# A nanobody against the DUF6894 domain-containing protein of Methylobacterium durans

Target, the DUF6894 domain-containing protein: MKTPRYFIDLHDGSGLLRDDEGFELPDEEAARGKLTSILGRVAREFLPDTDQQVFTAAVRDQTGKVILRARLSLEVERTN

Starting nanobody, numbered sequentially along the chain: DVQLVESGGGLVQPGGSLRLSCAASGDHSHIITMGWYRQAPGKQRELVATILISSSTKYADSVKGRFTISRDNAKNTVYLQMNSLRPEDTAVYYCNADNFGSPNDDQDYWGQGTLVTVSS

The predicted pose of the binder on its target:
Amino acid sequence: MKTPRYFIDLHDGSGLLRDDEGFELPDEEAARGKLTSILGRVAREFLPDTDQQVFTAAVRDQTGKVILRARLSLEVERTN
Amino acid sequence: DVQLVESGGGLVQPGGSLRLSCAASGDHSHIITMGWYRQAPGKQRELVATILISSSTKYADSVKGRFTISRDNAKNTVYLQMNSLRPEDTAVYYCNADNFGSPNDDQDYWGQGTLVTVSS
Repeated sequence: MKTPRYFIDLHDGSGLLRDDEGFELPDEEAARGKLTSILGRVAREFLPDTDQQVFTAAVRDQTGKVILRARLSLEVERTN
Repeated sequence: DVQLVESGGGLVQPGGSLRLSCAASGDHSHIITMGWYRQAPGKQRELVATILISSSTKYADSVKGRFTISRDNAKNTVYLQMNSLRPEDTAVYYCNADNFGSPNDDQDYWGQGTLVTVSS
């Protein structure tokens, strides 16, 4: 049985990084883990210096179907 | 495997400008972020600027308003436009790229460095 291949696209509001090569991962749970790992590292790098940011990511399977989506957003509101 | 090749360093007077370039080659399909670090003699390497995709950027406080990072994803190239240069900007500038294609998320790639000297 071939190892499944998943494609992980990343979007930062106006820019899209489309994954045309993909990742060989054993199952959807592994693809979810890879998705969240990418989002977590991106967030750690870029969120501390902004009051407002949205990142979205999607996992596509080999048929081109989006099987998972994730959204990570920050909005810092000043009060007083 | 990813190779990063920097160019554009040199000697410039205070107040002058330089533009650094860094081109990625090899297995660069999963590079998510690219950026620039610098190391002055006797100091630790420090972040200068990073860019996610083509629009989300981060800058060190010491360079905000003077340096601009940009990225051409079709050419897999990141640029650093350095304006209003000061003697304290003198350092070796290193290109950096994060690649998420390996099972290990800690895999960073670095260029050889390009020297920028700002002297009066």

All structures and binding effects described here are predicted by computation, and none has been measured.

## CDR2 and its neighbouring loops

For the variant with T50F in CDR2 and G101E in CDR3, predicted affinity falls relative to the starting nanobody, which serves as the reference. Binder T50 hydrogen-bonds to target E45, while G101 only grazes target F23. Phenylalanine cannot make that bond, but the variant has no reliable modelled pose, and neither mutation can be singled out. Both are dropped.

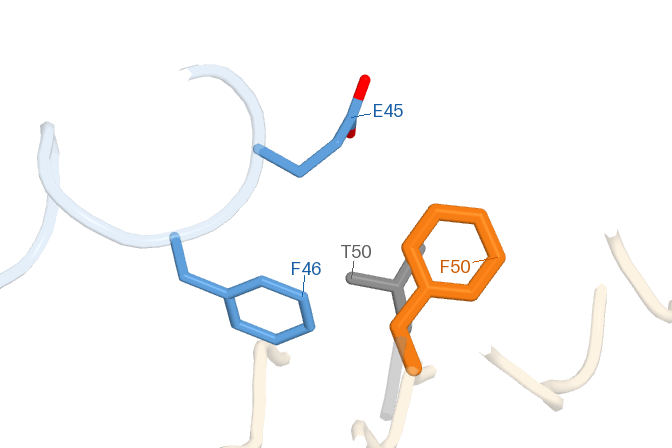
T50F beside target E45 and F46, with the old side chain gray, the new one orange and target residues blue. Dashes in these pictures mark polar contacts in a single prediction; the description keeps to bonds found in a majority of the models.

Combining T50M and I53K in CDR2 with D105L in CDR3 lowers predicted affinity. In the reference, I53 packs against target L10, H11, D12 and G15 through L17, while D105 forms a salt bridge with target K34. Charging the first, neutralizing the second or removing the T50 hydroxyl could each be costly, though the new pose is uncertain. The reference stands.

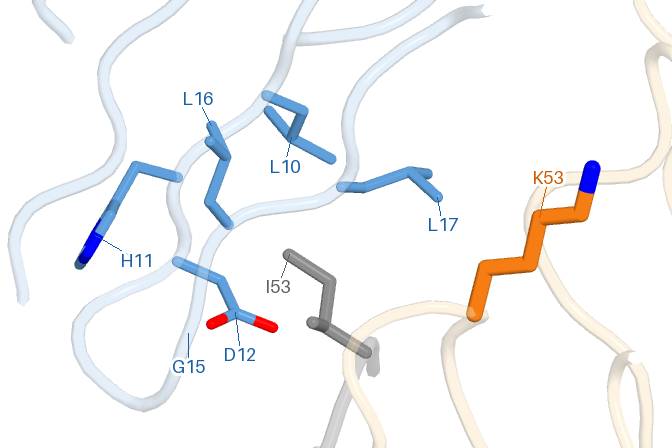
I53K with target L10, H11, D12, G15, L16 and L17.

With S56T in CDR2, the target is expected to be held more tightly. Threonine keeps the side-chain hydrogen bond to target D12 and adds packing against target F46. Its extra methyl group plausibly outweighs the loss of the bonds that D12 makes with binder S55 and the backbone at position 56. This variant becomes the reference.

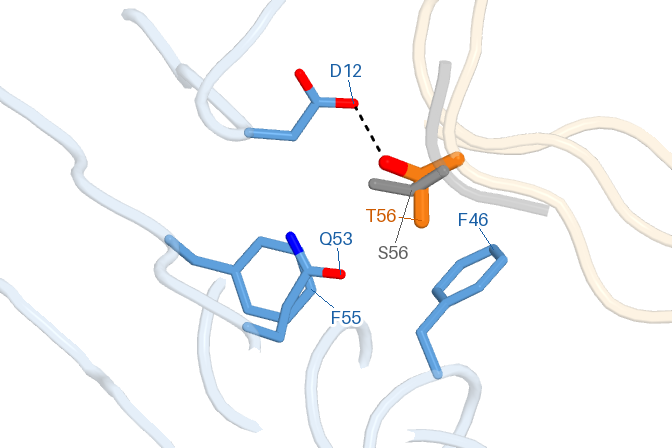
S56T with target D12, F46, Q53 and F55.

Modelled binding for S54T, also in CDR2, is weaker than for the reference. Serine has no stable contact, whereas threonine hydrogen-bonds to target D12 and lies against L10 and G15 through L17. Its neighbours may pay for this: binder L52 trades target F55 for L10, I53 leaves target L16, and S55 loses its bond to target S14. The variant is set aside.

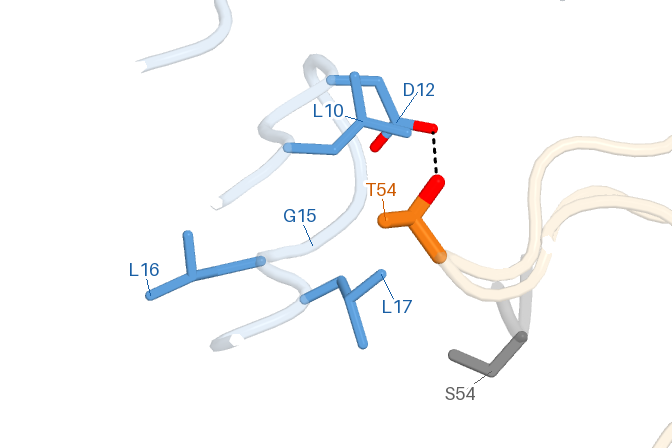
S54T with target L10, D12, G15, L16 and L17, the old binder superimposed on the new pose.

The variant with T33R, L52E and P103V, one in each CDR, is predicted to bind far worse and is discarded. In the reference, T33 rests on target F46, L52 meets target V42, F46 and F55, and P103 has no lasting contact. No dependable pose emerges, but placing two charges against this nonpolar patch is a likely cause.

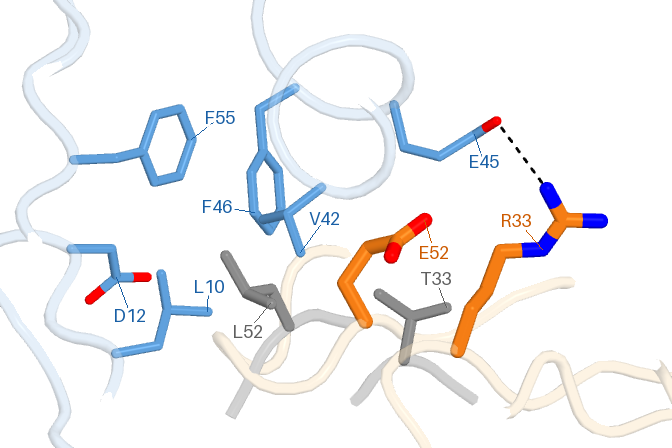
L52E and T33R with target L10, D12, V42, E45, F46 and F55.

For T56R combined with F100I and Q107E in CDR3, computed affinity falls sharply. The mutations replace the threonine linking target D12 and F46, an aromatic ring lying against target F23, I38 and R41, and a glutamine that merely brushes R41. Without a trustworthy pose the loss cannot be apportioned, and none of them is kept.

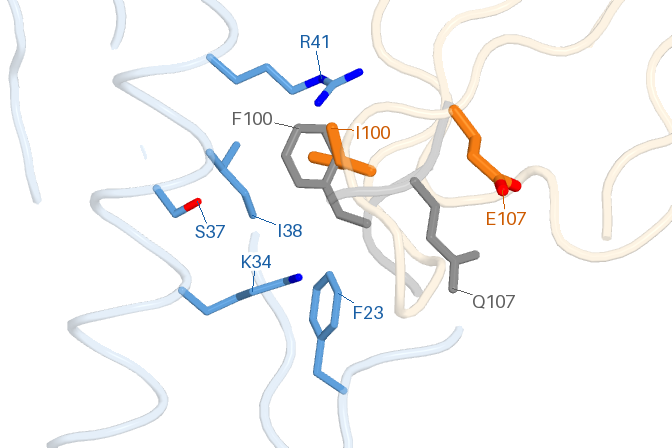
F100I and Q107E with target F23, K34, S37, I38 and R41.

## Around target F46 and the adjacent strands

I51M in CDR2 lowers the nanobody's predicted affinity. Either side chain only skims target F46. Elsewhere, binder L52 gains packing with target L10, and S55 and the T56 backbone gain bonds to target D12, so the contacts do not explain the decline. Isoleucine stays.

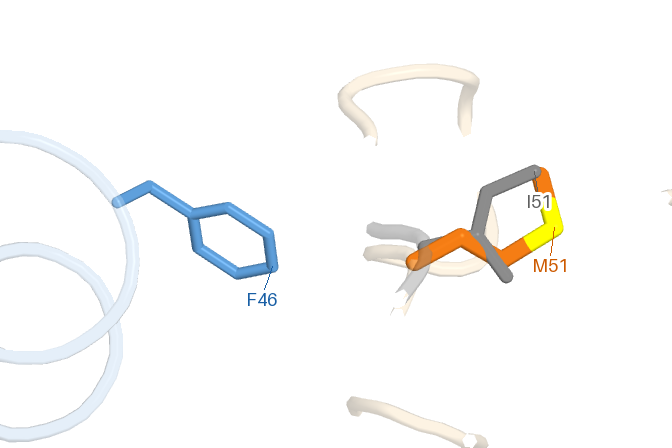
I51M beside target F46.

Should T33I be adopted in CDR1, the target is predicted to be held more tightly. Threonine meets only target F46, whereas isoleucine spans R41, V42, E45 and F46 along the helix. A larger nonpolar side chain appears to suit this surface, which includes the carbon stems of charged residues. Binder I32 also gains target L17 and I38, although D108 loses its salt bridge to target R41. T33I joins the reference.

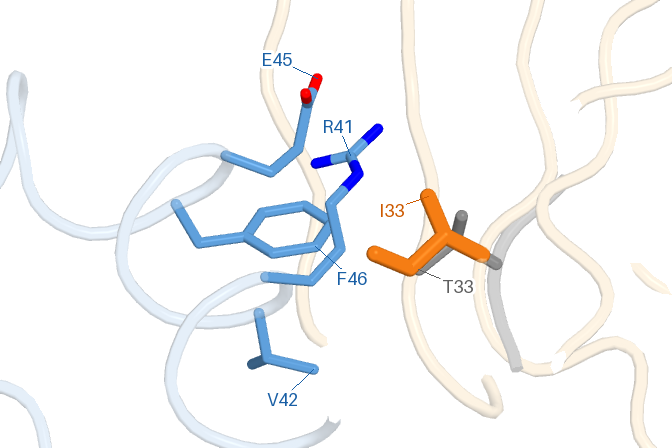
T33I with target R41, V42, E45 and F46.

Computed binding for the reversion T56S, paired with D98Y in CDR3, is weaker than for the reference. Serine retains target D12 and F46 but loses F55. Tyrosine replaces a salt bridge to target R41 with simple packing, and the backbone of binder F100 loses its bond to target K34. Either mutation could be responsible, and both are dropped.

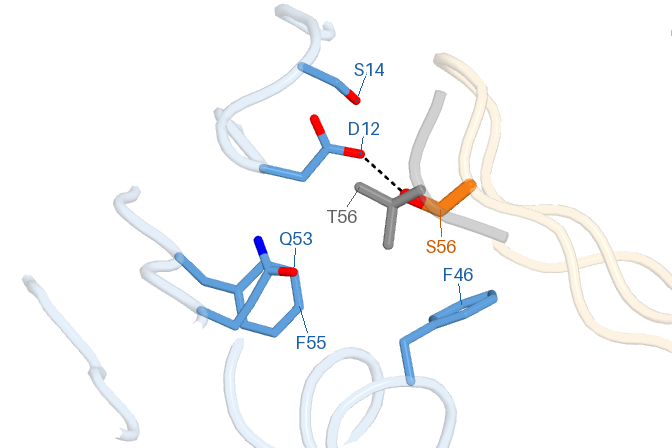
T56S with target D12, S14, F46, Q53 and F55.

T56R on its own is predicted to bind worse. Arginine still lies against target F46, but it hydrogen-bonds to target Q53 instead of D12, despite the aspartate's opposite charge. Binder L52 also loses target F55. A short hydroxyl side chain seems better placed to reach D12 from here, and T56 remains.

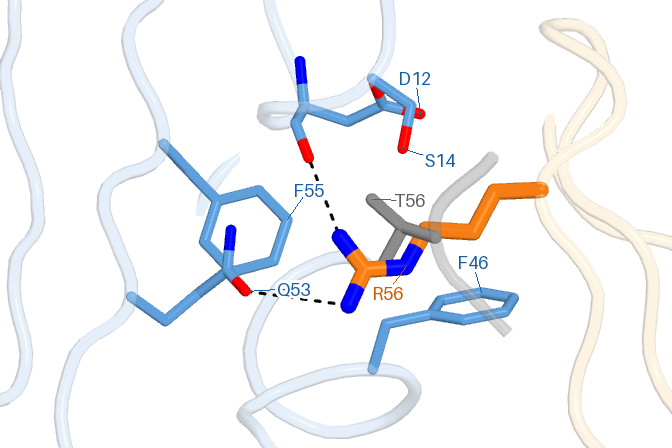
T56R with target D12, S14, F46, Q53 and F55.

For S29P in CDR1 together with S54T, predicted affinity rises. Proline gives up a hydrogen bond to target E21, while T54 bonds to target D12 and nestles against L10 and G15, partly taking over from binder I53. Binder T56 gains a bond to target S14, and K58 a salt bridge to target E45. S54T alone is unfavourable in the earlier background, so the gain may come from proline, from the pairing or from the presence of I33. Both mutations enter the reference.

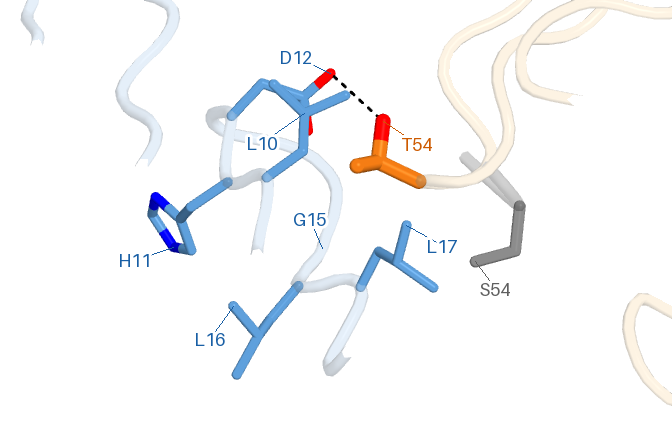
S54T with target L10, H11, D12, G15, L16 and L17, the old binder superimposed on the new pose.

## CDR3 along the target helix

F100T with S102G lowers computed affinity. Binder F100 spreads over target F23, K34, S37, I38 and R41, and its backbone bonds to K34, whereas threonine reaches only I38. Glycine loses just a faint contact with target K34, which makes the missing ring the likelier cause. The reference is unchanged.

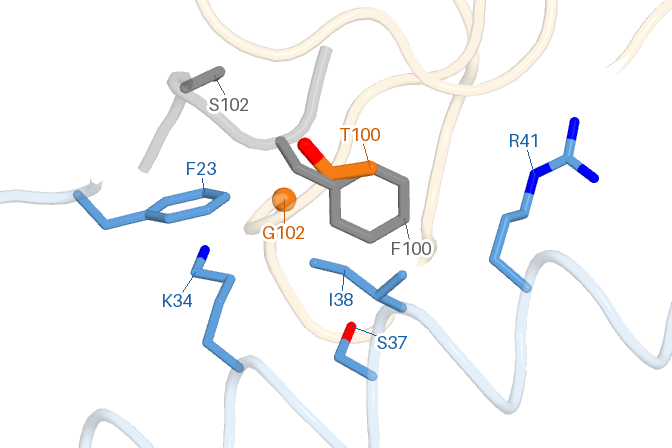
F100T and S102G with target F23, K34, S37, I38 and R41.

With D108G, the target is expected to be held more weakly. The aspartate makes only marginal contact with target R41, and glycine makes none. Binder D98 gains a salt bridge to R41, while F100 slips off target S37. Reduced charge attraction or a more flexible loop might account for the result. D108 is retained.

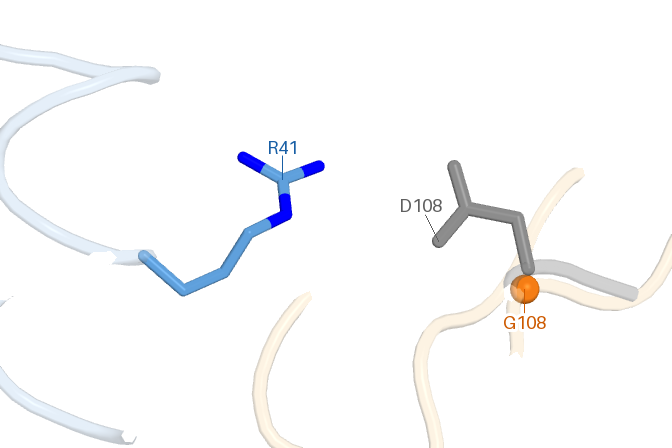
D108G beside target R41.

Predicted binding for the variant with F100T, G101S and D106E is weaker than for the reference. Threonine preserves the backbone bond to target K34 but none of the ring's packing, and binder I32 loses target I38. Neither S101 nor E106 engages the target steadily. Lost nonpolar contact is again the probable explanation, and the variant is discarded.

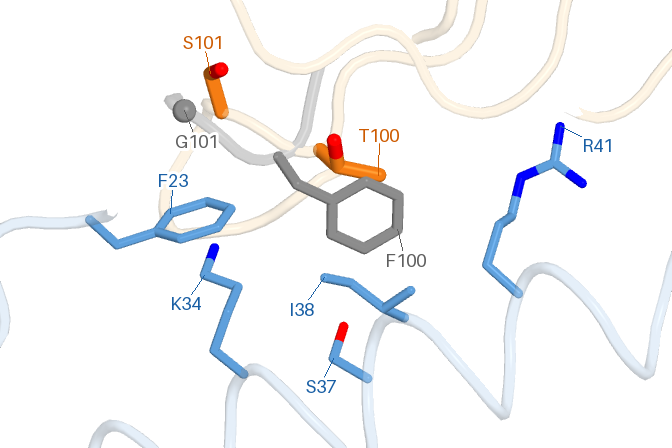
F100T and G101S with target F23, K34, S37, I38 and R41.

## CDR2 beside the target's strands and loops

The variant with I53L and G101V is predicted to bind about as well as the reference. Leucine rests against target L17 as isoleucine does, and valine, like glycine, hardly reaches target F23. Contacts elsewhere shift in both directions, apparently with little net effect. Neither mutation is carried forward.

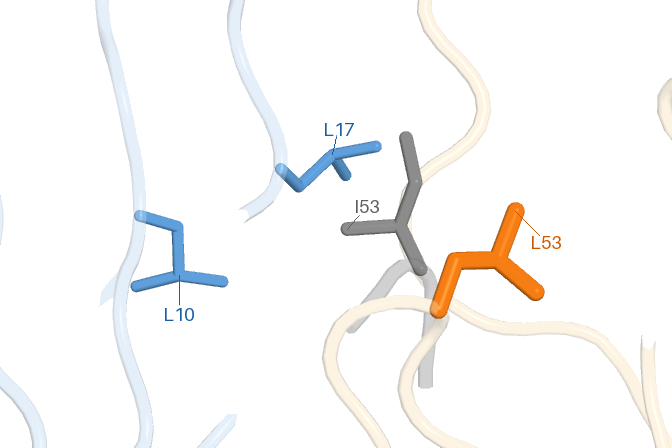
I53L with target L10 and L17.

For I53V, K58R and D106E together, modelled affinity rises. Valine keeps target L17. Arginine reproduces lysine's salt bridges to target E45 and D49, its bond to the E45 backbone and its packing against F46, while binder E106 has no stable partner. The only new contact is a salt bridge from binder D108 to target R41, and no single mutation can claim the gain. All three pass into the reference.

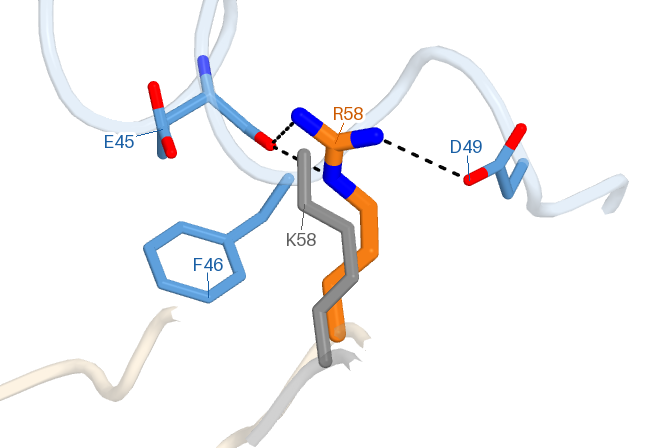
K58R with target E45, F46 and D49.

S55G leaves predicted affinity essentially unchanged. Serine and glycine both just brush target S14, and no other contact changes, suggesting that this hydroxyl contributes little in the present background. The reference keeps S55.

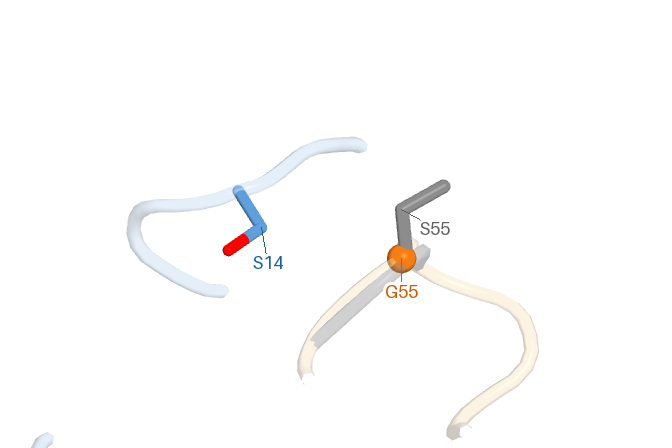
S55G beside target S14.

## The helical face around target I38 and V42

Should I33S, the reversion V53I and T57S be adopted, the target is predicted to be held far more weakly. Serine 33 hydrogen-bonds to target E45 and still meets F46, but abandons R41 and V42. Binder D98 pairs with target R41 yet comes close to the like charge of E45. Positions 53 and 57 keep their contacts, so lost packing at 33 is the leading suspect, though it is not isolated. The reference stands.

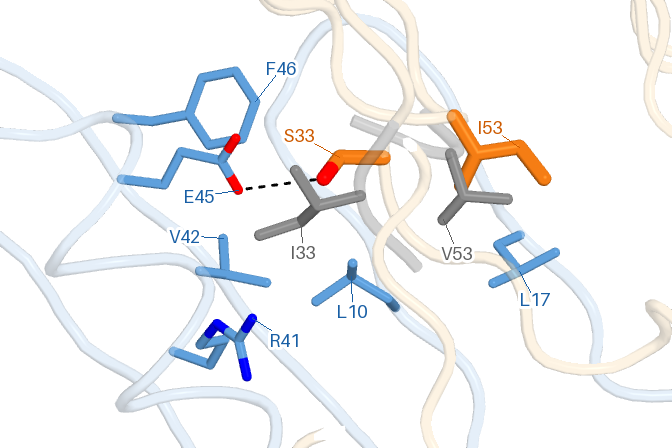
I33S and V53I with target L10, L17, R41, V42, E45 and F46.

Computed binding for F100T alone is weaker than for the reference. Threonine keeps the backbone bond to target K34 and packing with I38, but no longer covers F23, K34, S37 or R41. Binder I32 also loses target I38, and T50 its bond to target E45. This single mutation supports the inference that the site needs a broad side chain, and F100 stays.

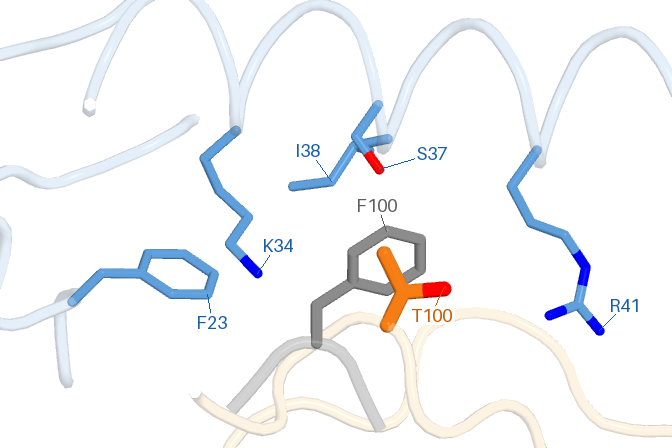
F100T with target F23, K34, S37, I38 and R41.

## The interface as a whole

The best design carries S29P, T33I, I53V, S54T, S56T, K58R and D106E. It is predicted to bind far better than the starting nanobody, with a confidently modelled interface.

Final sequence: DVQLVESGGGLVQPGGSLRLSCAASGDHPHIIIMGWYRQAPGKQRELVATILVTSTTRYADSVKGRFTISRDNAKNTVYLQMNSLRPEDTAVYYCNADNFGSPNDEQDYWGQGTLVTVSS

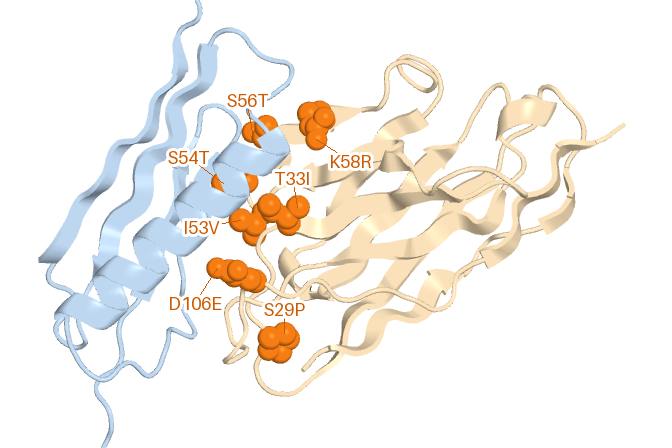
The final complex, with the target pale blue, the binder pale orange and side chains that differ from the start as orange spheres.

The predictions favour a nonpolar centre, with binder I33 and L52 covering target V42 and F46, and the ring of F100 lying across target F23 and the helix from K34 to R41. Binder H30 adds packing against target E21 through F23. Position 53 appears to accept several aliphatic side chains against target L17.

Around this centre, they favour short hydroxyl side chains: T50 for target E45, and T56 and T54 for target D12, although T54 succeeds only alongside P29 and I33. Complementary charges complete the site, with binder R58 facing target E45 and D49, and binder D105 and D108 facing target K34 and R41 respectively.

The same predictions argue against shrinking F100 to threonine, placing arginine at 56 or methionine at 51, and reducing D108 to glycine. On the less direct evidence of combined mutations, they also disfavour charges at 33, 52 and 53, serine at 33, and bulky nonpolar replacements for T50.